Tuning a nanobody against ribosome modulation factor

The target is ribosome modulation factor, a small bacterial protein associated with ribosome hibernation. The site is a mostly helical surface that mixes aromatic and aliphatic side chains with a few polar groups.

Target sequence: MARDIKLGWDVESLNKAYRQGYMAAVMGMARERCPYRGEVVVAAWEAGWEDGEQALRQDAPGLSDRIA

Starting nanobody (VHH): EVQLVESGGGVVQPGGSLRLSCAASGFTISNAVMYWYRQAAGIERELIASIYSNGLIVYVDSVKGRFTISRDNSENTMYLQMNSLRAEDTGLYYCARLAVIYPGGNLLNPEWYIYWGQGTLVTVSS

Folding the sequences together gives this model.
Amino acid sequence: MARDIKLGWDVESLNKAYRQGYMAAVMGMARERCPYRGEVVVAAWEAGWEDGEQALRQDAPGLSDRIA
Amino acid sequence: EVQLVESGGGVVQPGGSLRLSCAASGFTISNAVMYWYRQAAGIERELIASIYSNGLIVYVDSVKGRFTISRDNSENTMYLQMNSLRAEDTGLYYCARLAVIYPGGNLLNPEWYIYWGQGTLVTVSS
């Protein structure tokens, strides 16, 4: 398909999807607005979205506080 | 302070197995996005495996089916089980953690970092 710029399961591409989901949550986008299709890339994006949503709720100034 | 300490590297014959460990401190490993990277001589570090905060695990094609990433949350430790090792798997293996920092406390201006361990050497040779 012409829209087949595939993000596949390439580890680097999934890292980017994670970061995009994280920022989507921080900017107030709903989880349902995930721009990807495909189980694996959606899961990476959603992991980011969940972490970003949690960071926003905890008002954490750095990721280390949230992770620790 | 965040620290990552790799161990378990060594010399092994082709077809052999090794288990690498990454002991984490200063953060809870189950809440983090964690990686394994490797670096052969003269080459840029290669991201070979990821485990996400929600449990998603991803491998590059060259290790898929041979390597297994896992976590032991009670020990705050991540592992890499390496089976069917080949000469091209020789290199320095790093565990790594994704982090984000917000300059000036601004959540809209994230800076993403990879925190690295010091690495453990894997040599696959006859």

Numbering runs sequentially along each chain, with no antibody scheme. At the start, the binder's CDR2 lies against target Leu14, Ala43, Ala44, Ala47 and Asp51, CDR1 meets target Asn15 and Tyr18, and CDR3 covers target Tyr18, Arg19, Tyr22 and Met23. All structures and binding effects here are computed rather than measured, so they may be mistaken. Each design is made from the best one so far, which I call the parent sequence, and mutations always refer to the binder.

1. V58I+Y59L+L107Y is predicted to weaken binding. In CDR2, Ile58 keeps valine's contact with target Leu14 and adds Val40, while position 59 loses a marginal touch on target Val11. In CDR3, Tyr107 rests against target Val26 and Pro61, where leucine only skims the surface. The added packing does not explain the loss, and the parent sequence stays.

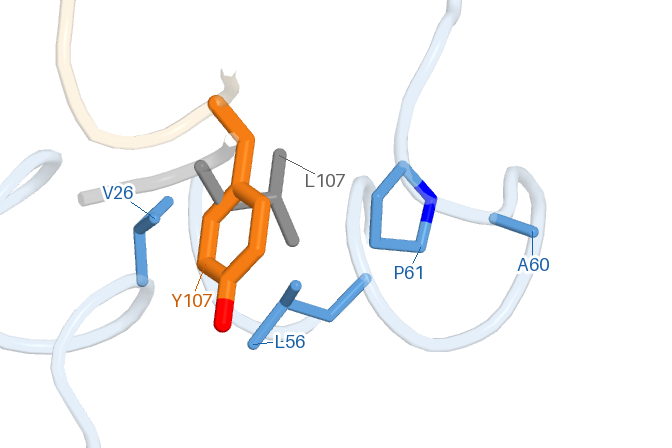
L107Y beside target Val26, Leu56, Ala60 and Pro61, with the old side chain in gray, the new one in orange and target residues in blue. Each close-up shows one of several predicted models, with close polar atoms joined by dashes; the text goes by what most predictions agree on, which may be fewer bonds.

2. With I101Y+Y102I, predicted affinity increases, and this becomes the parent sequence. Binder Ile101 has no stable partner, whereas Tyr101 reaches target Leu63. Next door, Ile102 gives up tyrosine's hydrogen bond and packing with target Tyr22. The aromatic ring may be more useful one step earlier in CDR3, but the two mutations cannot be credited separately.

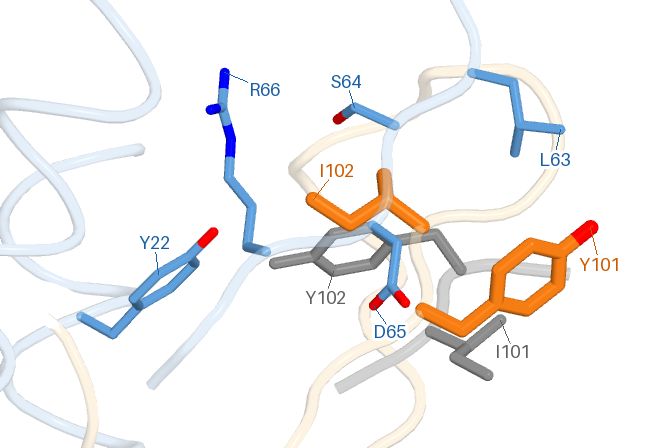
Y102I and I101Y, with the old binder laid onto the new pose, near target Tyr22, Leu63 and Asp65.

3. N31W+N54M+V58S makes the modelled interaction much weaker. Trp31 and Met54 find target Gln54 and Glu50, respectively, but methionine cannot replace the hydrogen bond from binder Asn54 to the backbone of target Ala43. Ser58 also loses valine's packing against target Leu14. The new contacts probably fail to make up for these CDR2 losses.

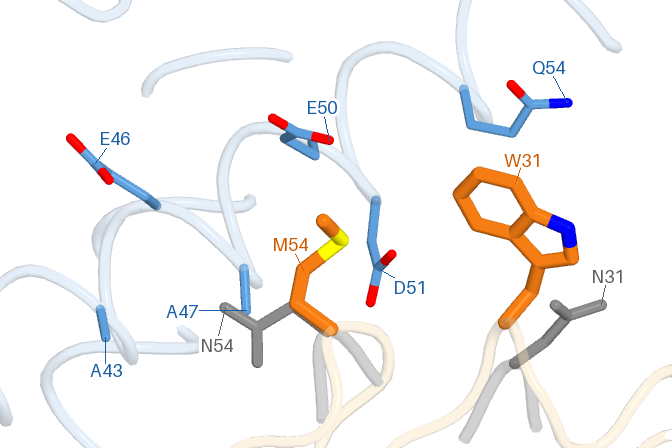
N54M and N31W near target Ala43, Ala47, Glu50 and Gln54.

4. S53T+G104Q gives a predicted gain and is carried forward. Thr53 keeps serine's hydrogen bond to target Asp51 and, with its extra methyl group, also packs against that residue. Gln104, like the glycine it replaces, only grazes the target. Elsewhere, binder Val100 gains contact with target Tyr22, and binder Ile102 and Trp112 with target Met23, so a closer CDR3 fit may contribute.

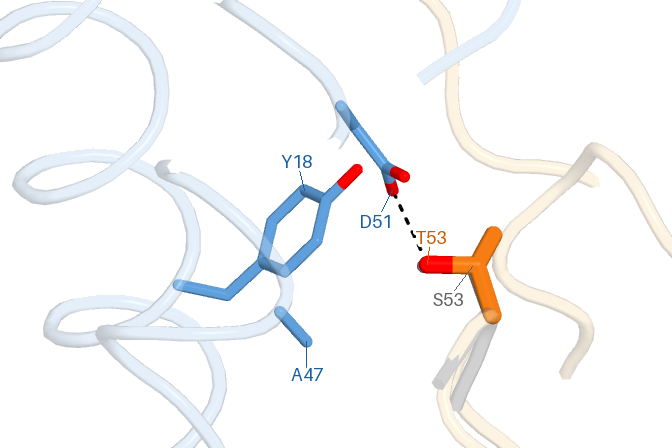
S53T with target Tyr18, Ala47 and Asp51.

5. Y101I+I102Y reverses the earlier swap, and predicted affinity decreases sharply. Tyr102 recovers its hydrogen bond to target Tyr22, but position 101 loses its packing on target Ser64 and Asp65. Binder Val100 also leaves target Tyr22, binder Trp112 leaves target Met23, and binder Tyr113 loses a hydrogen bond to target Asp65. The restored bond seems to be worth less than the fit of the whole loop.

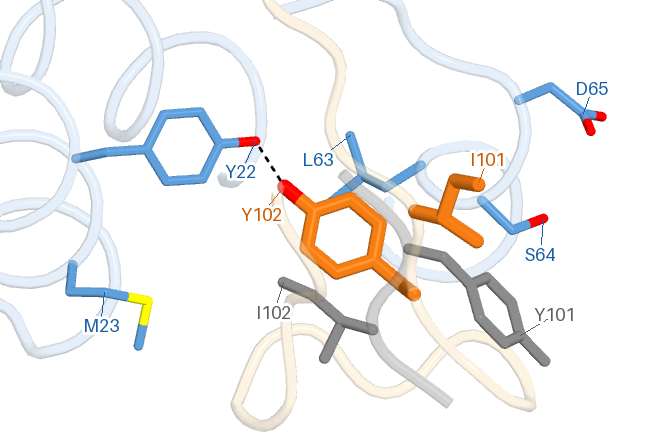
I102Y and Y101I near target Tyr22, Met23, Ser64 and Asp65.

6. With V33L+Y35N+L98M, the modelled interaction gets stronger, and all three join the parent sequence. Leu33 keeps the contact with target Tyr18, the smaller Asn35 still hydrogen-bonds to target Asn15, and position 98 shifts its packing from target Tyr18 to Asn15. Binder Ser50 now bonds to Asn15 too, and binder Tyr52 reaches target Ala47. Removing the bulky ring at 35 plausibly lets polar groups gather around the target's amide.

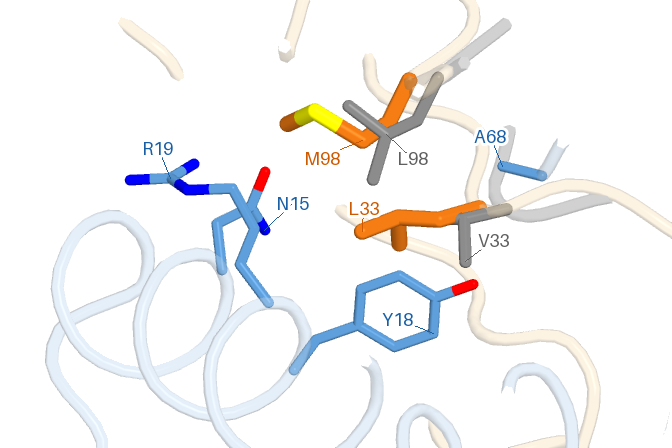
L98M and V33L near target Asn15, Tyr18 and Arg19.

7. Y101N+G105S leaves predicted affinity about the same, so it is not adopted. In the current parent sequence, Tyr101 and Gly105 only brush the target loop around Asp65, and neither replacement finds a lasting contact. Binder Ile102 and Leu108 pick up target Val26 and Met27, respectively. By this stage the ring at 101 appears dispensable.

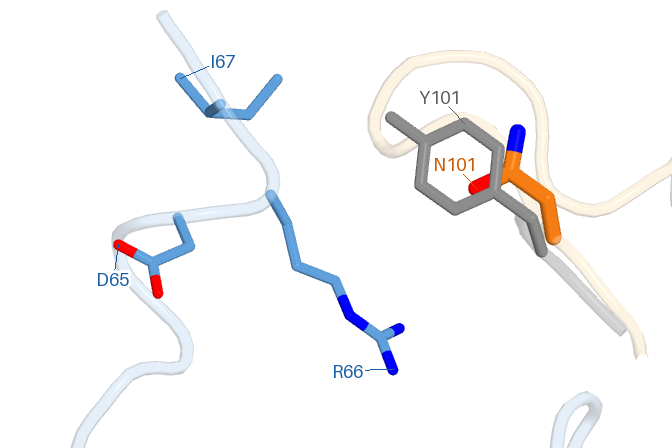
Y101N beside target Asp65, Arg66 and Ile67.

8. Y52I+Q104K brings a large predicted loss. Binder Tyr52 sits among target Leu14, Tyr18, Ala44 and Ala47 and hydrogen-bonds to Asn15 and to the backbone of Leu14 and Asn15. Isoleucine, shorter and without a hydroxyl, keeps only the Tyr18 contact. Position 104 has little contact to lose, so the missing tyrosine is the likelier cause.

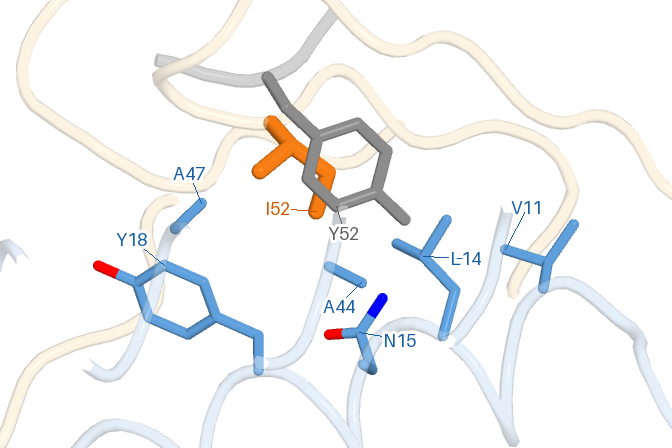
Y52I among target Leu14, Asn15, Tyr18, Ala44 and Ala47.

9. L33T+N54D+P110N is far less likely to bind, by the model, and yields no reliable complex. In the parent sequence, Leu33 and Pro110 offer nonpolar surfaces to target Tyr18 and Met23, while Asn54 bonds to the backbone of target Ala43. Polar replacements could spoil that packing, and aspartate lacks asparagine's side-chain donor, but the culprit cannot be identified.

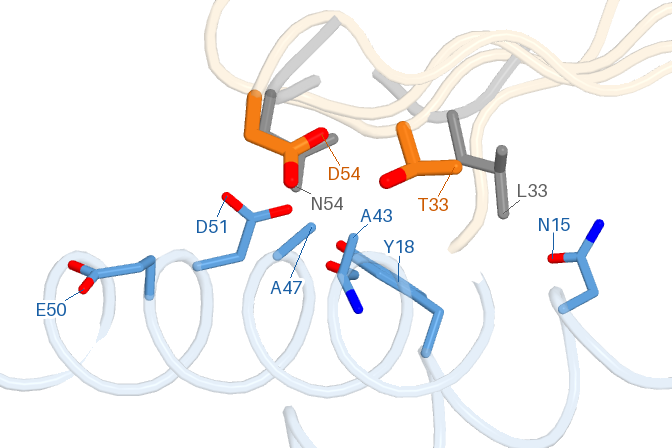
L33T and N54D with target Tyr18, Ala43, Ala47 and Asp51.

10. For Y52V+Y101D, predicted affinity falls steeply, and the binder can no longer be placed with confidence. Valine has neither the reach nor the hydroxyl that binder Tyr52 uses at target Leu14 and Asn15. Asp101 might also be repelled by target Asp65, though the parallel with design 8 points toward position 52.

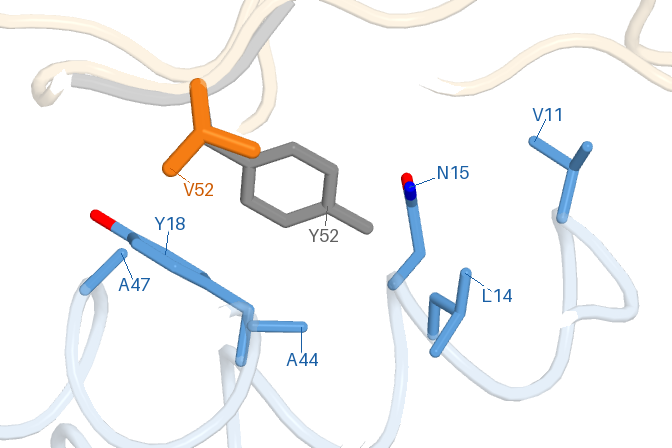
Y52V, laid onto the earlier design's pose, among target Leu14, Asn15, Tyr18 and Ala44.

11. N35Y+V58L is predicted to weaken binding greatly. Tyr35 lies against target Asn15 without asparagine's hydrogen bond, and binder Ser50 loses its bond to the same residue. Leu58 keeps target Leu14 but trades Val11 for Ile5, while the binder's framework Leu47 parts from target Glu12. The larger side chains may be crowding a closely fitted region.

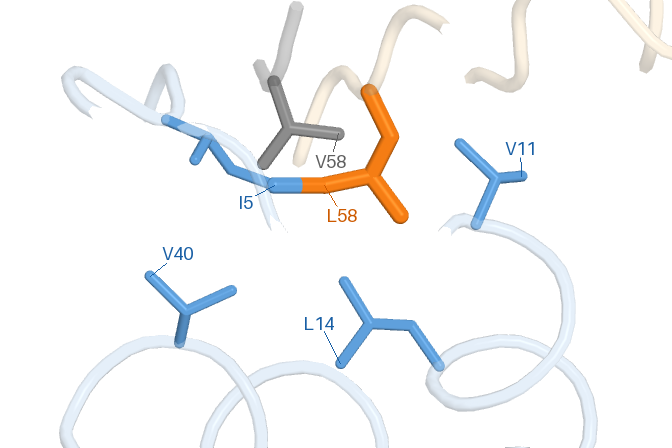
V58L near target Ile5, Val11, Leu14 and Val40.

12. With N35L+I102L, the modelled interaction gets much weaker. Leu102 contacts target Met23 just as isoleucine does, but Leu35 hardly reaches target Asn15. Leucine is close to asparagine in size and has no side-chain hydrogen bonding, which suggests that polarity matters at binder position 35.

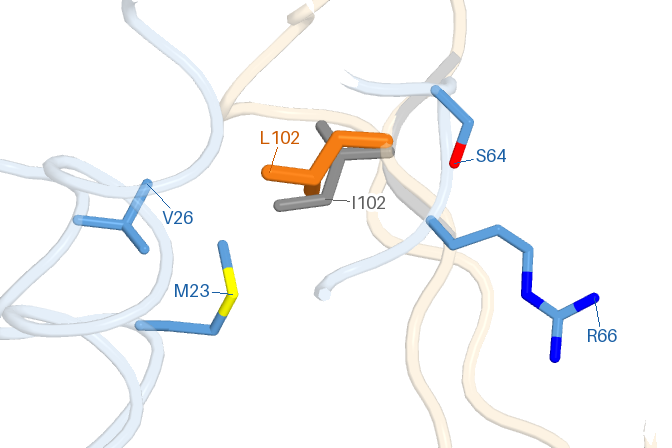
I102L beside target Met23, Val26, Ser64 and Arg66.

13. I102N+P110I+W112Y comes out as a predicted loss. Binder Trp112 spans target Tyr18, Arg19, Tyr22 and Met23, whereas the smaller tyrosine ring holds only Arg19. The polar Asn102 lets go of target Met23. Ile110 keeps proline's contact there and adds target Val26, apparently too little to compensate.

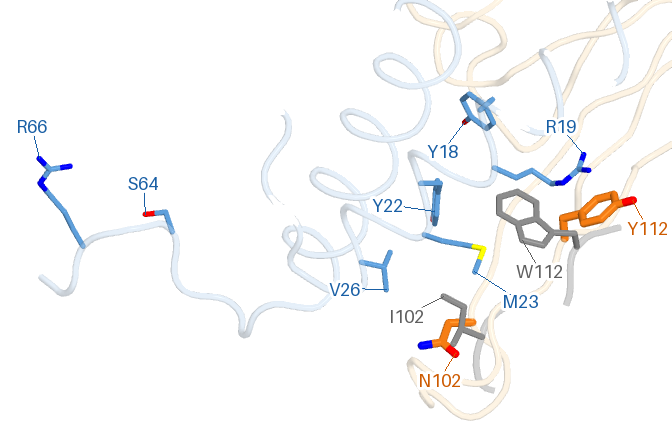
W112Y and I102N with target Tyr18, Arg19, Tyr22 and Met23.

14. N35Y+M98Q is less likely to bind, by the model. This time Tyr35 does hydrogen-bond to target Asn15, yet binder Ser50 again loses its own bond, and binder Leu47 again leaves target Glu12. Gln98 makes only glancing contact where methionine packs against target Asn15. As in design 11, tyrosine at 35 seems to disturb its neighbors.

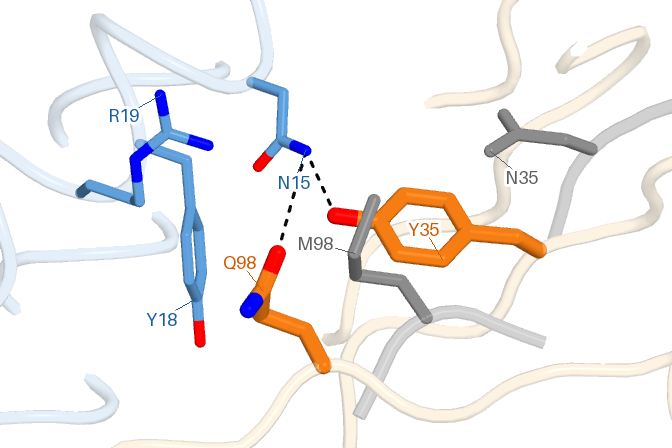
M98Q and N35Y near target Asn15, Tyr18 and Arg19.

15. L56V+W112I produces a large predicted loss, with no trustworthy bound structure to inspect. In the parent sequence, binder Leu56 covers target Ala43 and Ala44, and Trp112 lies along the target helix from Tyr18 to Met23. Both replacements are hydrophobic but smaller, so reach and shape probably matter at one or both positions.

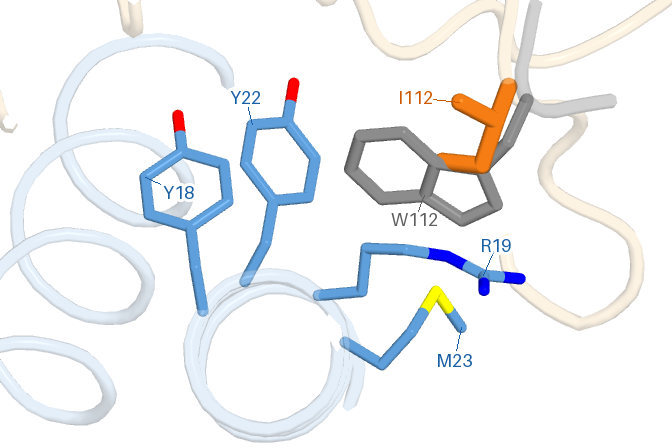
W112I against target Tyr18, Arg19, Tyr22 and Met23.

16. With L33F+V100L+Y101L, predicted affinity decreases. Phe33 adds target Asn15 to the Tyr18 contact, Leu100 adds target Met23 to Tyr22, and position 101 loses a faint touch on target Asp65. Meanwhile, binder Asn35, Ser50 and Tyr52 all lose hydrogen bonds to target Asn15. The phenyl ring may be intruding on that polar network.

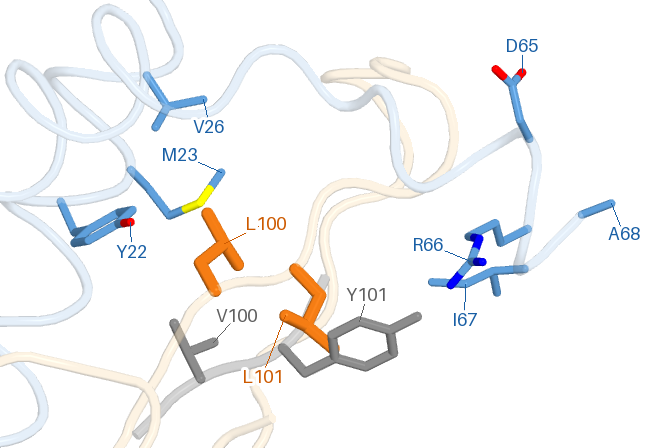
V100L and Y101L near target Tyr22, Met23 and Asp65.

17. S50T+W112Y makes the modelled interaction far weaker. Tyr112 again retains only target Arg19 from tryptophan's broad footprint. Thr50 still has a hydroxyl but fails to bond to target Asn15, and binder Asn35 loses its bond as well, perhaps because the added methyl does not fit. Binder Ile102 also comes away from target Met23.

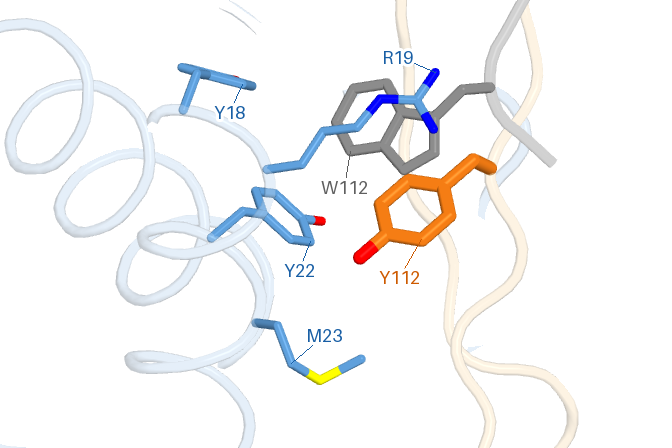
W112Y beside target Tyr18, Arg19, Tyr22 and Met23.

18. T53S+G105R has essentially no effect on predicted binding, and the parent sequence stays. Ser53 loses threonine's packing but keeps the hydrogen bond to target Asp51, while Arg105 finds no stable partner. Either hydroxyl residue seems acceptable at 53, which cautions against crediting threonine alone for design 4.

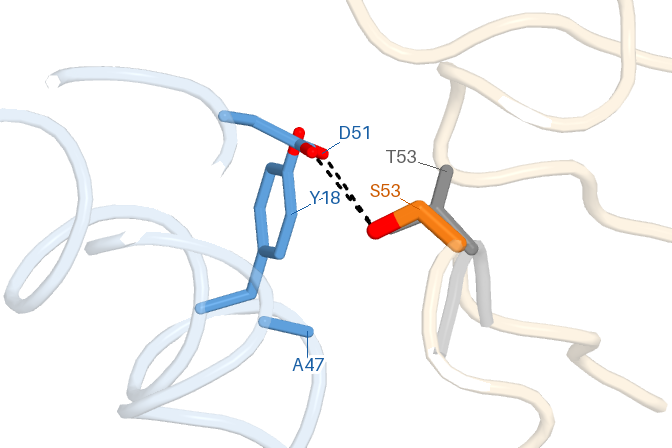
T53S with target Tyr18, Ala47 and Asp51.

19. T53K+V100W is predicted to weaken binding severely, and no dependable pose emerges. Lysine might look like a natural partner for target Asp51, but it is much longer than the threonine already bonded there. Tryptophan likewise needs far more room than binder Val100 occupies against target Tyr22. Crowding at either site is plausible, though no new contacts are available to confirm it.

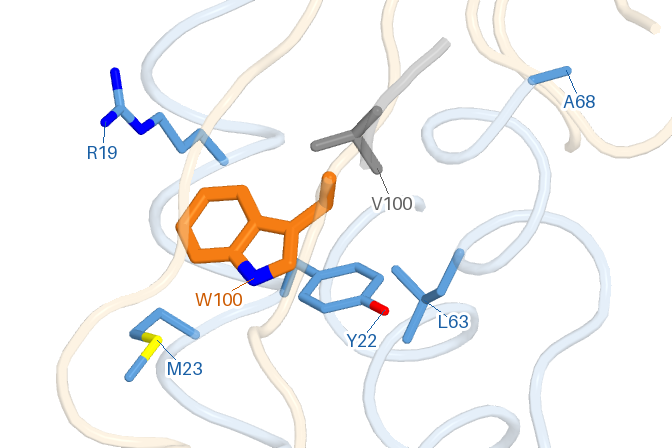
V100W near target Arg19, Tyr22, Met23 and Leu63.

The best overall is design 6, which carries V33L+Y35N+S53T+L98M+I101Y+Y102I+G104Q. By the model, it is far more likely to bind than the starting nanobody, and its interface is predicted with confidence.

Final sequence: EVQLVESGGGVVQPGGSLRLSCAASGFTISNALMNWYRQAAGIERELIASIYTNGLIVYVDSVKGRFTISRDNSENTMYLQMNSLRAEDTGLYYCARMAVYIPQGNLLNPEWYIYWGQGTLVTVSS

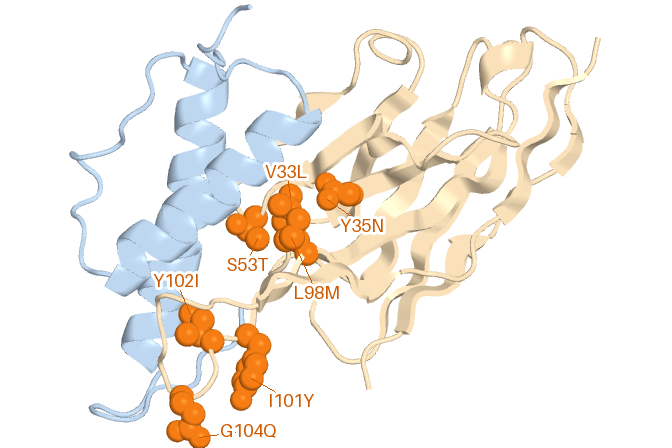
The final complex, with the target in pale blue, the binder in pale orange and side chains that differ from the start as orange spheres.

So what does this target want? The predictions favor a precise polar setting for target Asn15, made from binder Asn35, Ser50 and Tyr52, with Met98 packed alongside. Tyr52 looks especially valuable because it combines hydrogen bonding with packing between the target's helices. The rest of CDR2 supplies a small hydroxyl residue at 53 for target Asp51, asparagine at 54 for the backbone of target Ala43, and aliphatic Leu56 and Val58 for target Ala43, Ala44, Val11 and Leu14.

Along target Tyr18, Arg19, Tyr22 and Met23, the predictions favor a broad tryptophan at binder position 112, surrounded by moderately sized nonpolar residues such as Leu33, Val100, Ile102 and Pro110. Binder positions 101 and 105 look more tolerant in the final background. Since the mutations come in groups, these individual preferences remain inferences. The predictions argue against shrinking the aromatics at 52 and 112, putting polar residues on the nonpolar contacts, and adding bulk that gains packing at the expense of the hydrogen bonds around target Asn15.